Shaping a minibinder against a DUF192 domain-containing protein

A site that mixes exposed backbone, nonpolar rings and charges of both signs poses a chemical problem: a binder must cover the greasy parts while compensating the polar groups for any water it displaces. The target here, a DUF192 domain-containing protein from Rhodobacterales, presented such a site. All structures and effects below came from a model's predictions of the interface, not from measurements.

Target sequence: MRQFILSFMMTIWAVTAGAAQLTHCAPDAAIFQTDNGAQRIAIEVAQTADERARGLMFRDSMPQQAGMLFVYPREHDVAFWMKNTLIPLDMVFMDHSGTVVDLHENARPHDETPIPSAQPAQFVLEVNAGQARALGLLPGAIMAHNLVSQPDAAAPCK

Starting minibinder, 67 residues: MFKAKLTKEESLEALRLVMRYYDNVDLDALQRYVENKTNHPVKIKKIAEGEVEVKVQGRDFILPIHQ

In silico complex, binder last:
Amino acid sequence: MRQFILSFMMTIWAVTAGAAQLTHCAPDAAIFQTDNGAQRIAIEVAQTADERARGLMFRDSMPQQAGMLFVYPREHDVAFWMKNTLIPLDMVFMDHSGTVVDLHENARPHDETPIPSAQPAQFVLEVNAGQARALGLLPGAIMAHNLVSQPDAAAPCK
Amino acid sequence: MFKAKLTKEESLEALRLVMRYYDNVDLDALQRYVENKTNHPVKIKKIAEGEVEVKVQGRDFILPIHQ
């Protein structure tokens, strides 16, 4: 009797976990709230059209738990490709609030087939293939970063 | 003359043609070529040196074109 009551109460309270906490953000890191807990990813930022178009082209390697954050001025439909890209990548598409709305896994090196966003995105994180799923960067995960407009941020910075 | 709605494959073909041929022709000629190949209205506009905007099937895509 007492075991079932405690288990039931614990289950109910686990459902109320929220994303209301403030995050210590830094320019060189994206911090994700995930079902696996908080994940810190070291990033380079691509914010100009030239930076976004070049992306990770010609890179021989990238560390694990590192990536490139592509930043658009507002939400857009976007398409990516793997032209001149030597390493396989996952692409994490996020809306204006920093919420993950789509994930494209295992984009193939040199594949020039367009990879369109399923929904409008303002932020896209590229990481090594396999990292997005391993770190829980799935639809519904929330990125904290100062480049997310703070009034709109689903995970505000401190 | 134009189709009312593109399939997913036809939409991807429109994007692929723009990205593939961007450097070969002027944008008006490219737009006509893509419209003829897909039988669907397409608008193509340069927005920056490394990016173009393509309107297809009511969506506005930003595409990379930086070589």

The binder's third strand lay along the target, with I62 pairing backbone to backbone with target D77 and A79. Its first helix covered target W81, P114 and P116, while binder E51 and R59 formed salt bridges with target R52 and D77, respectively. Each step applied one or more mutations to the incumbent, the best binder so far.

The first step, L15K, was predicted to diminish binding sharply. Leucine in the first helix had rested against target P114, and with lysine the binder could not be placed reliably. A charge was probably costly beside that nonpolar ring.

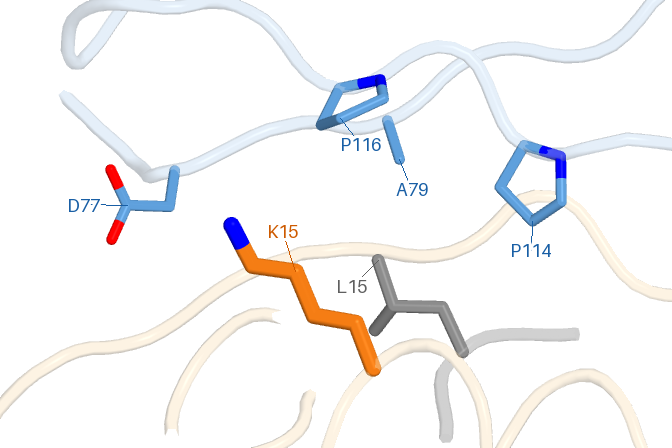
L15K, with the old side chain in gray, the new one in orange and target D77, A79, P114 and P116 in blue. Throughout, dashed lines are the polar contacts of just the one model drawn; the text goes by what most predictions agree on, which may be fewer bonds.

H66Y scored about level with the incumbent and was not kept. This loop histidine had only grazed target M57. Tyrosine lay against target R54, M57 and F58, hydrogen-bonded to R54 and made a backbone hydrogen bond to K83, yet the added contacts brought no net gain.

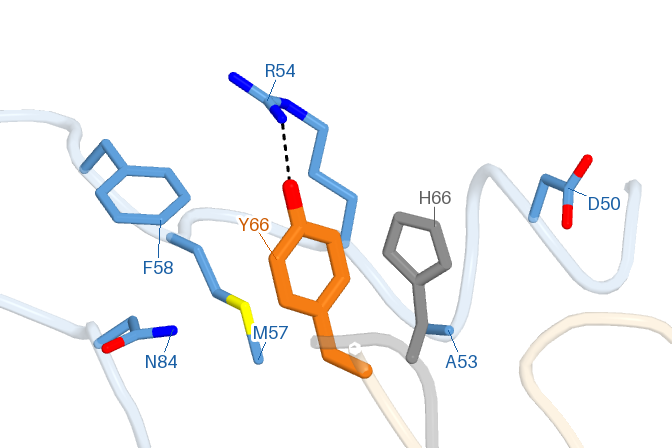
H66Y beside target R54, M57 and F58.

R59P was computed to be strongly unfavorable. The third-strand arginine had packed and paired its charge with target D77, and hydrogen-bonded to the backbone of target S117. Proline offers neither charge nor donor and tends to disrupt strands, which may explain why no dependable complex emerged.

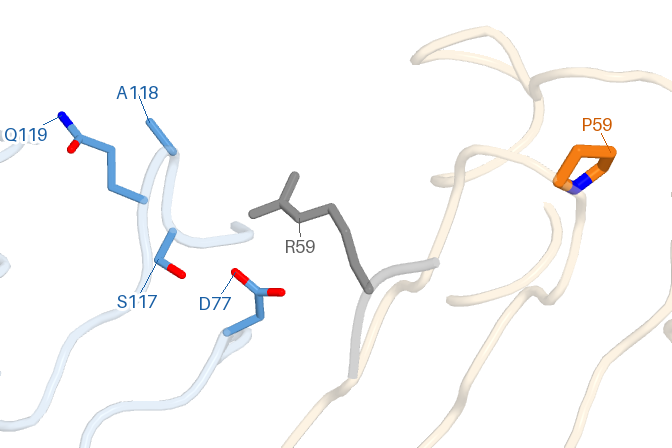
R59P laid onto the earlier design's pose, near target D77 and S117.

R59K scored far below the incumbent, leaving the binding mode uncertain. Lysine preserved the positive charge, so arginine's reach and broad guanidinium group seemed to matter for engaging target D77 and S117 together.

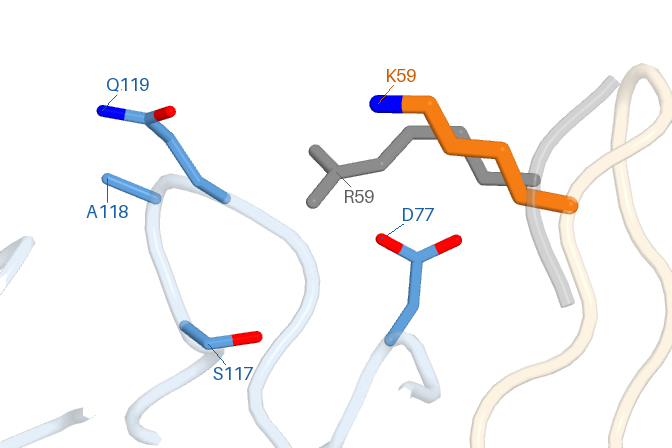
R59K near target D77, S117, A118 and Q119.

A large loss of binding was predicted for P64S. Proline in the third strand had sat against target A53 and W81, whereas the serine variant found no convincing placement. The small, polar side chain presumably could not replace that packing.

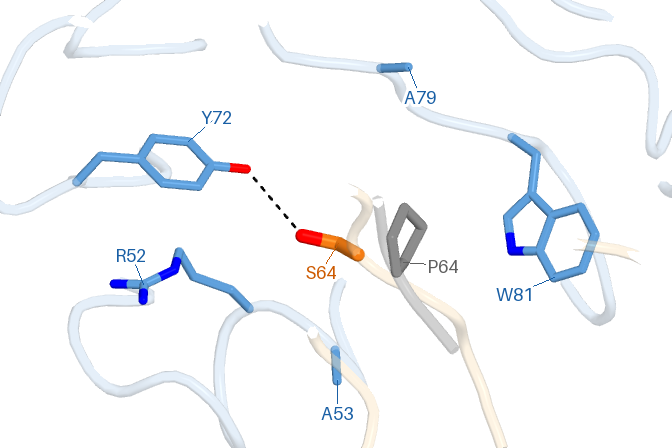
P64S among target R52, A53, Y72 and W81.

F61W/P64Q was predicted to boost binding and became the incumbent. In the third strand, tryptophan retained phenylalanine's contacts with target D77, V78 and P116. Glutamine packed against target R52 and F80, hydrogen-bonded to Y72 and the A53 backbone, and paired its own backbone with A79. Binder A48 reached target A49, and binder H66 gained a backbone hydrogen bond to target N84. Meanwhile, binder L15 left target P114, and binder R59 kept only its salt bridge. The glutamine network was a plausible source of the gain, but neither mutation was tried alone.

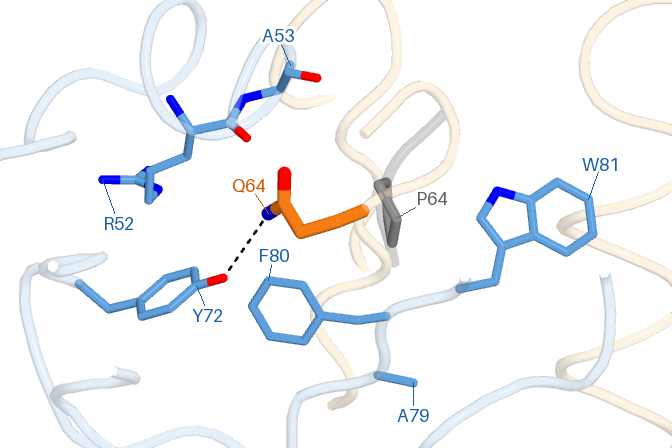
P64Q among target R52, A53, Y72, A79 and F80.

R59Y/I65M scored below the new incumbent. Tyrosine gave up the salt bridge to target D77, while methionine in the loop kept contact with target W81 but lost a backbone hydrogen bond to it. Binder K8 picked up target D77 and the S117 and A118 backbones, evidently without compensating. Either mutation could have been responsible.

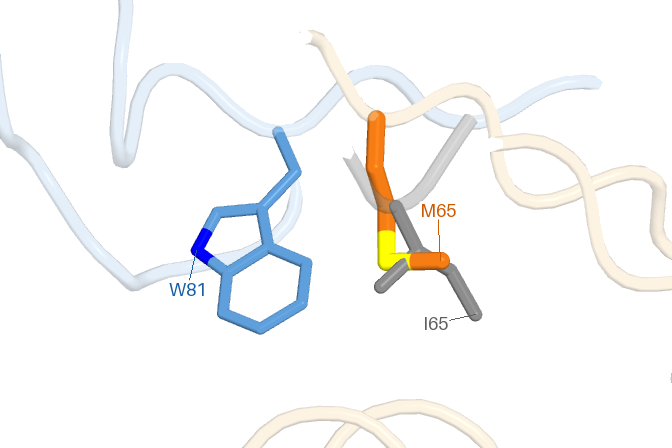
I65M beside target W81.

Q64G was computed to be highly unfavorable, and the model could not settle on a complex. Glycine removed the side chain that had reached target R52, Y72 and F80, and probably loosened the strand as well.

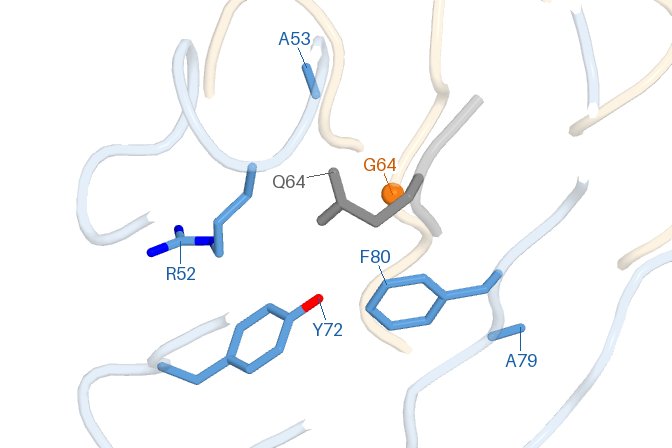
Q64G near target R52, Y72 and F80.

With Q64I, the design scored far below the incumbent and lacked a trustworthy placement. Bulk alone therefore seemed insufficient: isoleucine branches close to the backbone, and its side chain cannot hydrogen-bond to target Y72 or A53.

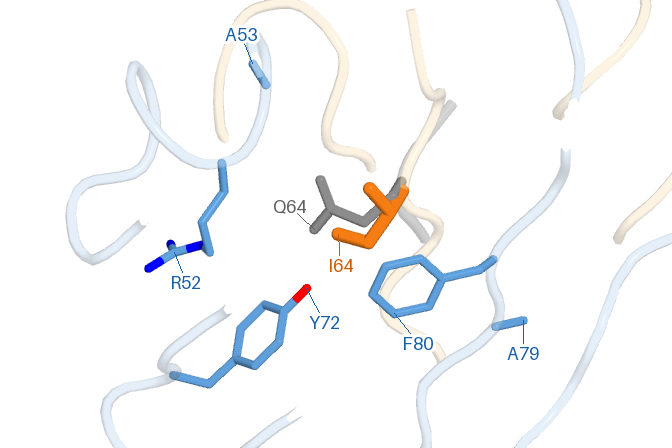
Q64I near target A53, Y72 and F80.

R59Q was predicted to diminish binding. Neutral glutamine only brushed target D77, where arginine had formed a salt bridge. This suggested that the charge pair still mattered after arginine's other contacts had gone.

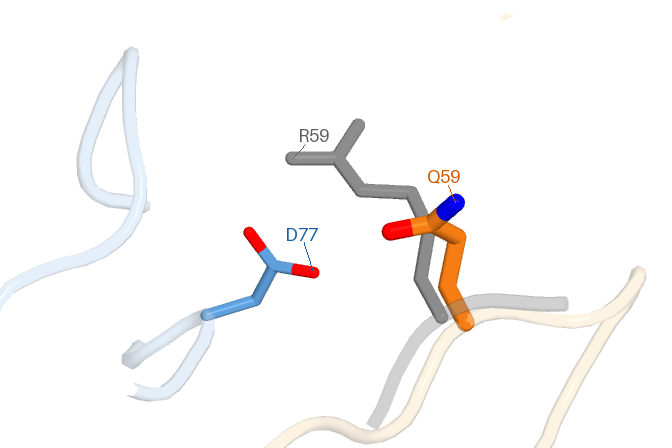
R59Q beside target D77.

The third-strand pair I62R/L63I was computed to be unfavorable. Arginine preserved the backbone pairing and the packing against target Y72 and H76, but brought a positive charge close to target R52. Either residue at binder position 63 scarcely met target A79, and binder H66 lost its bond to target N84. Repulsion was a reasonable suspect, although the mutations were not separated.

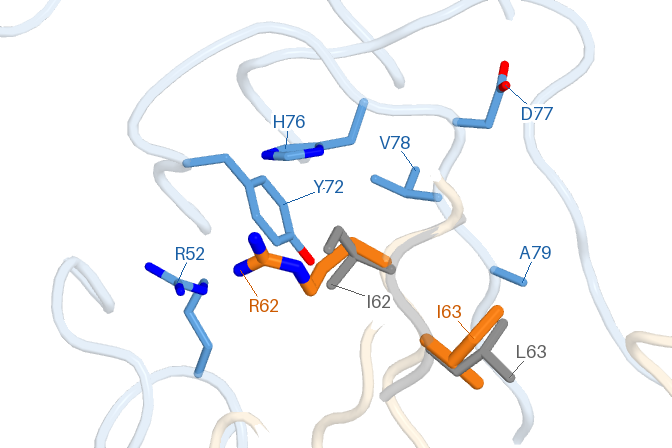
I62R/L63I alongside target R52, Y72, H76 and A79.

E51D scored far below the incumbent. Shortening this second-strand acid preserved the salt bridge with target R52, but both it and binder A48 lost contact with target A49, and the bond from binder H66 to target N84 disappeared. Glutamate's extra methylene may have allowed charge pairing and packing at once.

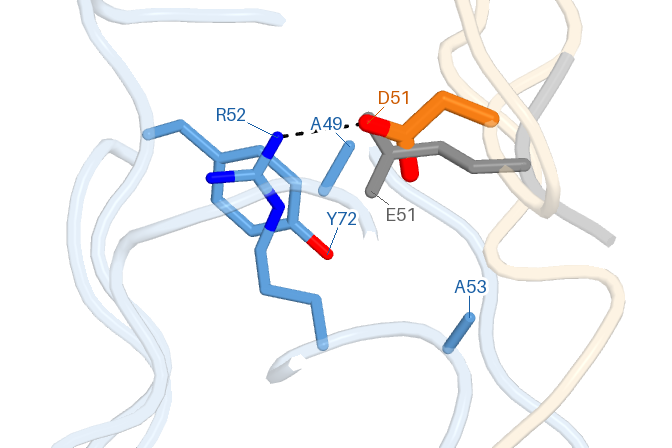
E51D near target A49 and R52.

For Q64M, the prediction was diminished binding. Methionine packed against target R52, Y72 and F80 and kept the backbone pairing with A79, but lost the hydrogen bonds to Y72 and A53. Binder I62 also left target Y72, and binder H66 traded its bond to target N84 for contact with A53. A long, unbranched chain apparently did part of glutamine's job, with the amide needed for the rest.

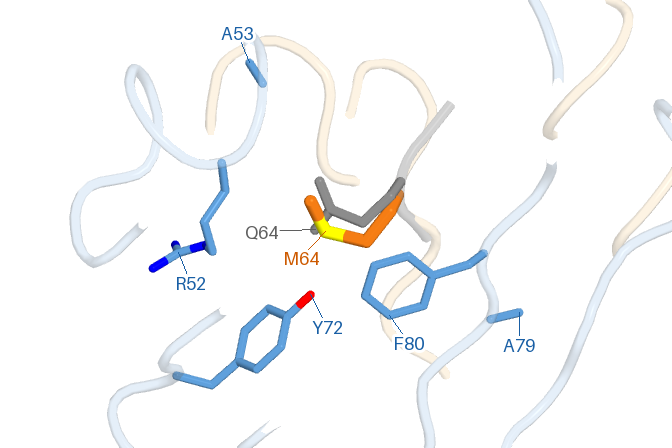
Q64M among target R52, A53, Y72 and F80.

L15M scored above the incumbent and replaced it. Leucine had by now been only skimming target A79, and methionine had no consistent target contact itself. However, binder M19 gained packing against target A79, and binder A48 against target D50. The flexible, nonpolar side chain may have helped indirectly by letting the helix settle differently.

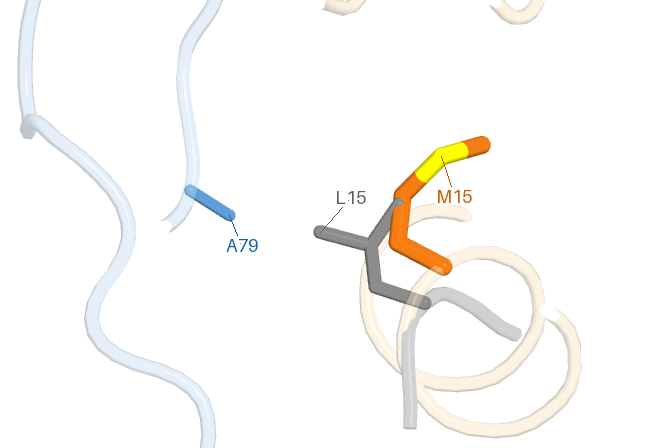
L15M near target A79.

R16I was computed to be favorable and was carried forward. Both side chains touched target P114 from the first helix, but with isoleucine, binder M15 engaged target A79 and P114, and binder K8 met target A118. In exchange, binder I65 stopped packing against target W81, and binder Q67 lost hydrogen bonds to the target backbone at A53 and W81. A more hydrophobic helix face plausibly suited the proline patch well enough to outweigh those losses.

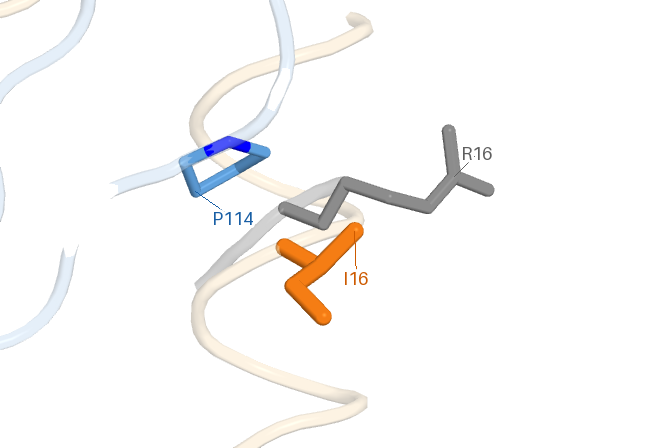
R16I beside target P114.

D28E left predicted binding essentially unchanged, so the incumbent stayed. Neither acid in the second helix held a contact with the target, and a new hydrogen bond from binder K8 to the target A118 backbone made no evident difference.

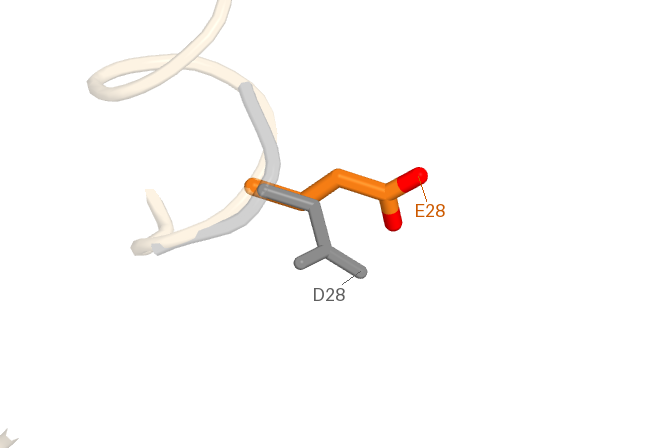
D28E, with no target residue close enough to be drawn.

H66Y, tried again in this background, scored below the incumbent. Tyrosine packed against target A53 and M57 but gave up the backbone hydrogen bond to N84. Binder Q64 and Q67 lost bonds to the target backbone at A53 and R52, and binder A48 left target D50. Gains elsewhere, including a salt bridge from binder E53 to target R74, did not make up the difference. The once neutral mutation apparently now disturbed a network that the starting design had lacked.

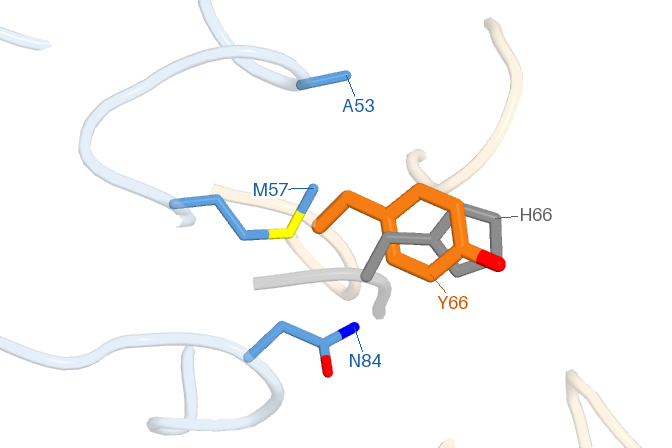
H66Y beside target A53, M57 and N84.

K43E was predicted to diminish binding greatly. Neither side chain at this first-strand position made lasting contact with the target. Even so, binder K8 and M15 lost packing against target A118, A79 and P114, while binder Q67 gained a hydrogen bond to target E126. The charge reversal may have shifted the helix, but the contacts did not show how.

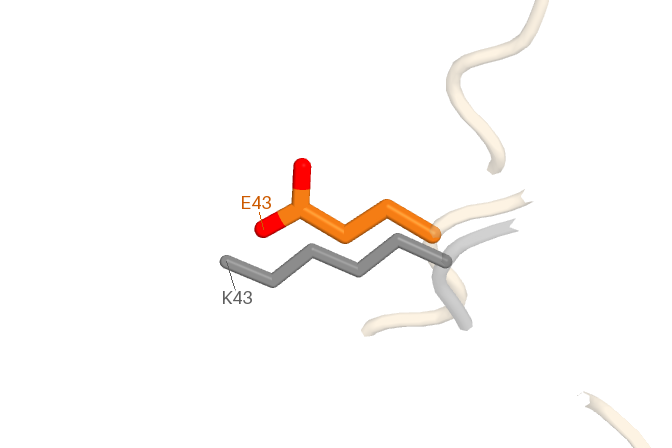
K43E, with no target residue near enough to show.

V56I was computed to be very unfavorable. This second-strand position also stayed out of steady contact with the target, yet the same packing by binder K8 and M15 vanished. The extra methylene perhaps crowded the binder's own fold, though direct contacts offered no explanation.

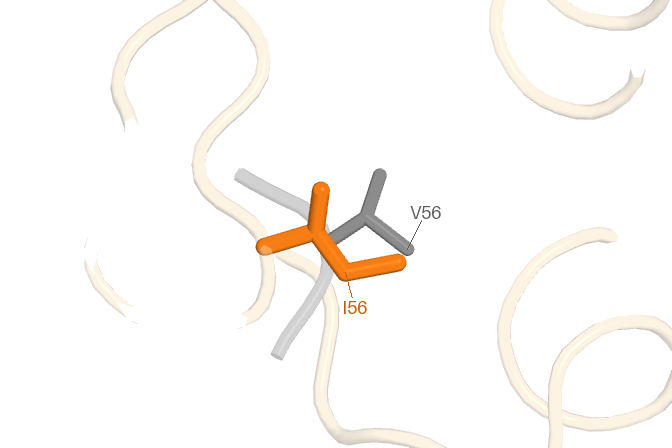
V56I, with no target residue within drawing range.

The best design overall carried L15M/R16I/F61W/P64Q. It scored far above the start, and its interface was predicted with confidence.

Final sequence: MFKAKLTKEESLEAMILVMRYYDNVDLDALQRYVENKTNHPVKIKKIAEGEVEVKVQGRDWILQIHQ

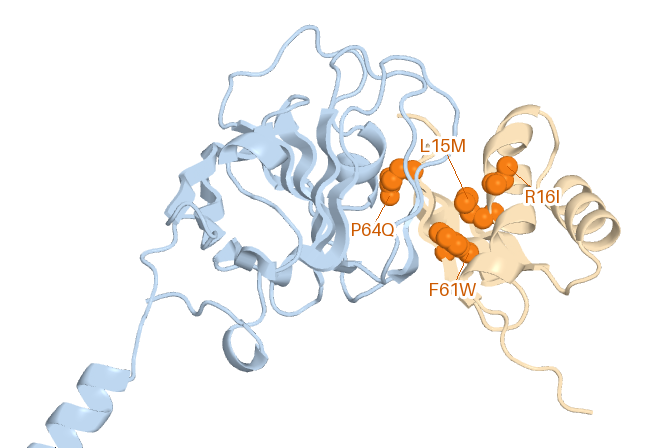
The whole final complex, with the target in pale blue, the binder in pale orange and the side chains that differ from the start as orange spheres.

Taken together, the predictions favored a binder strand paired with the target backbone at D77 and A79. On that strand they preferred glutamine at 64, long enough to reach target F80 and able to hydrogen-bond to Y72 and A53, and arginine at 59 opposite target D77. The best design also placed an aromatic ring at 61 against target V78 and P116, and a nonpolar side chain at 62 against target Y72 and H76. Beside the strand, the predictions favored hydrophobic helix residues at binder positions 12, 15, 16 and 19 over target A79, W81, P114 and P116, a full-length glutamate at 51 for target A49 and R52, and a tail at 65 to 67 making backbone hydrogen bonds with target W81 and K83 to T85.

They disfavored positive charge at binder positions 15 and 16, and possibly 62, along with a shorter acid at 51, tyrosine at 66 in the improved design, and every tested replacement for R59 or Q64. They also favored preserving binder K43 and V56, which appeared to support the interface without being part of it.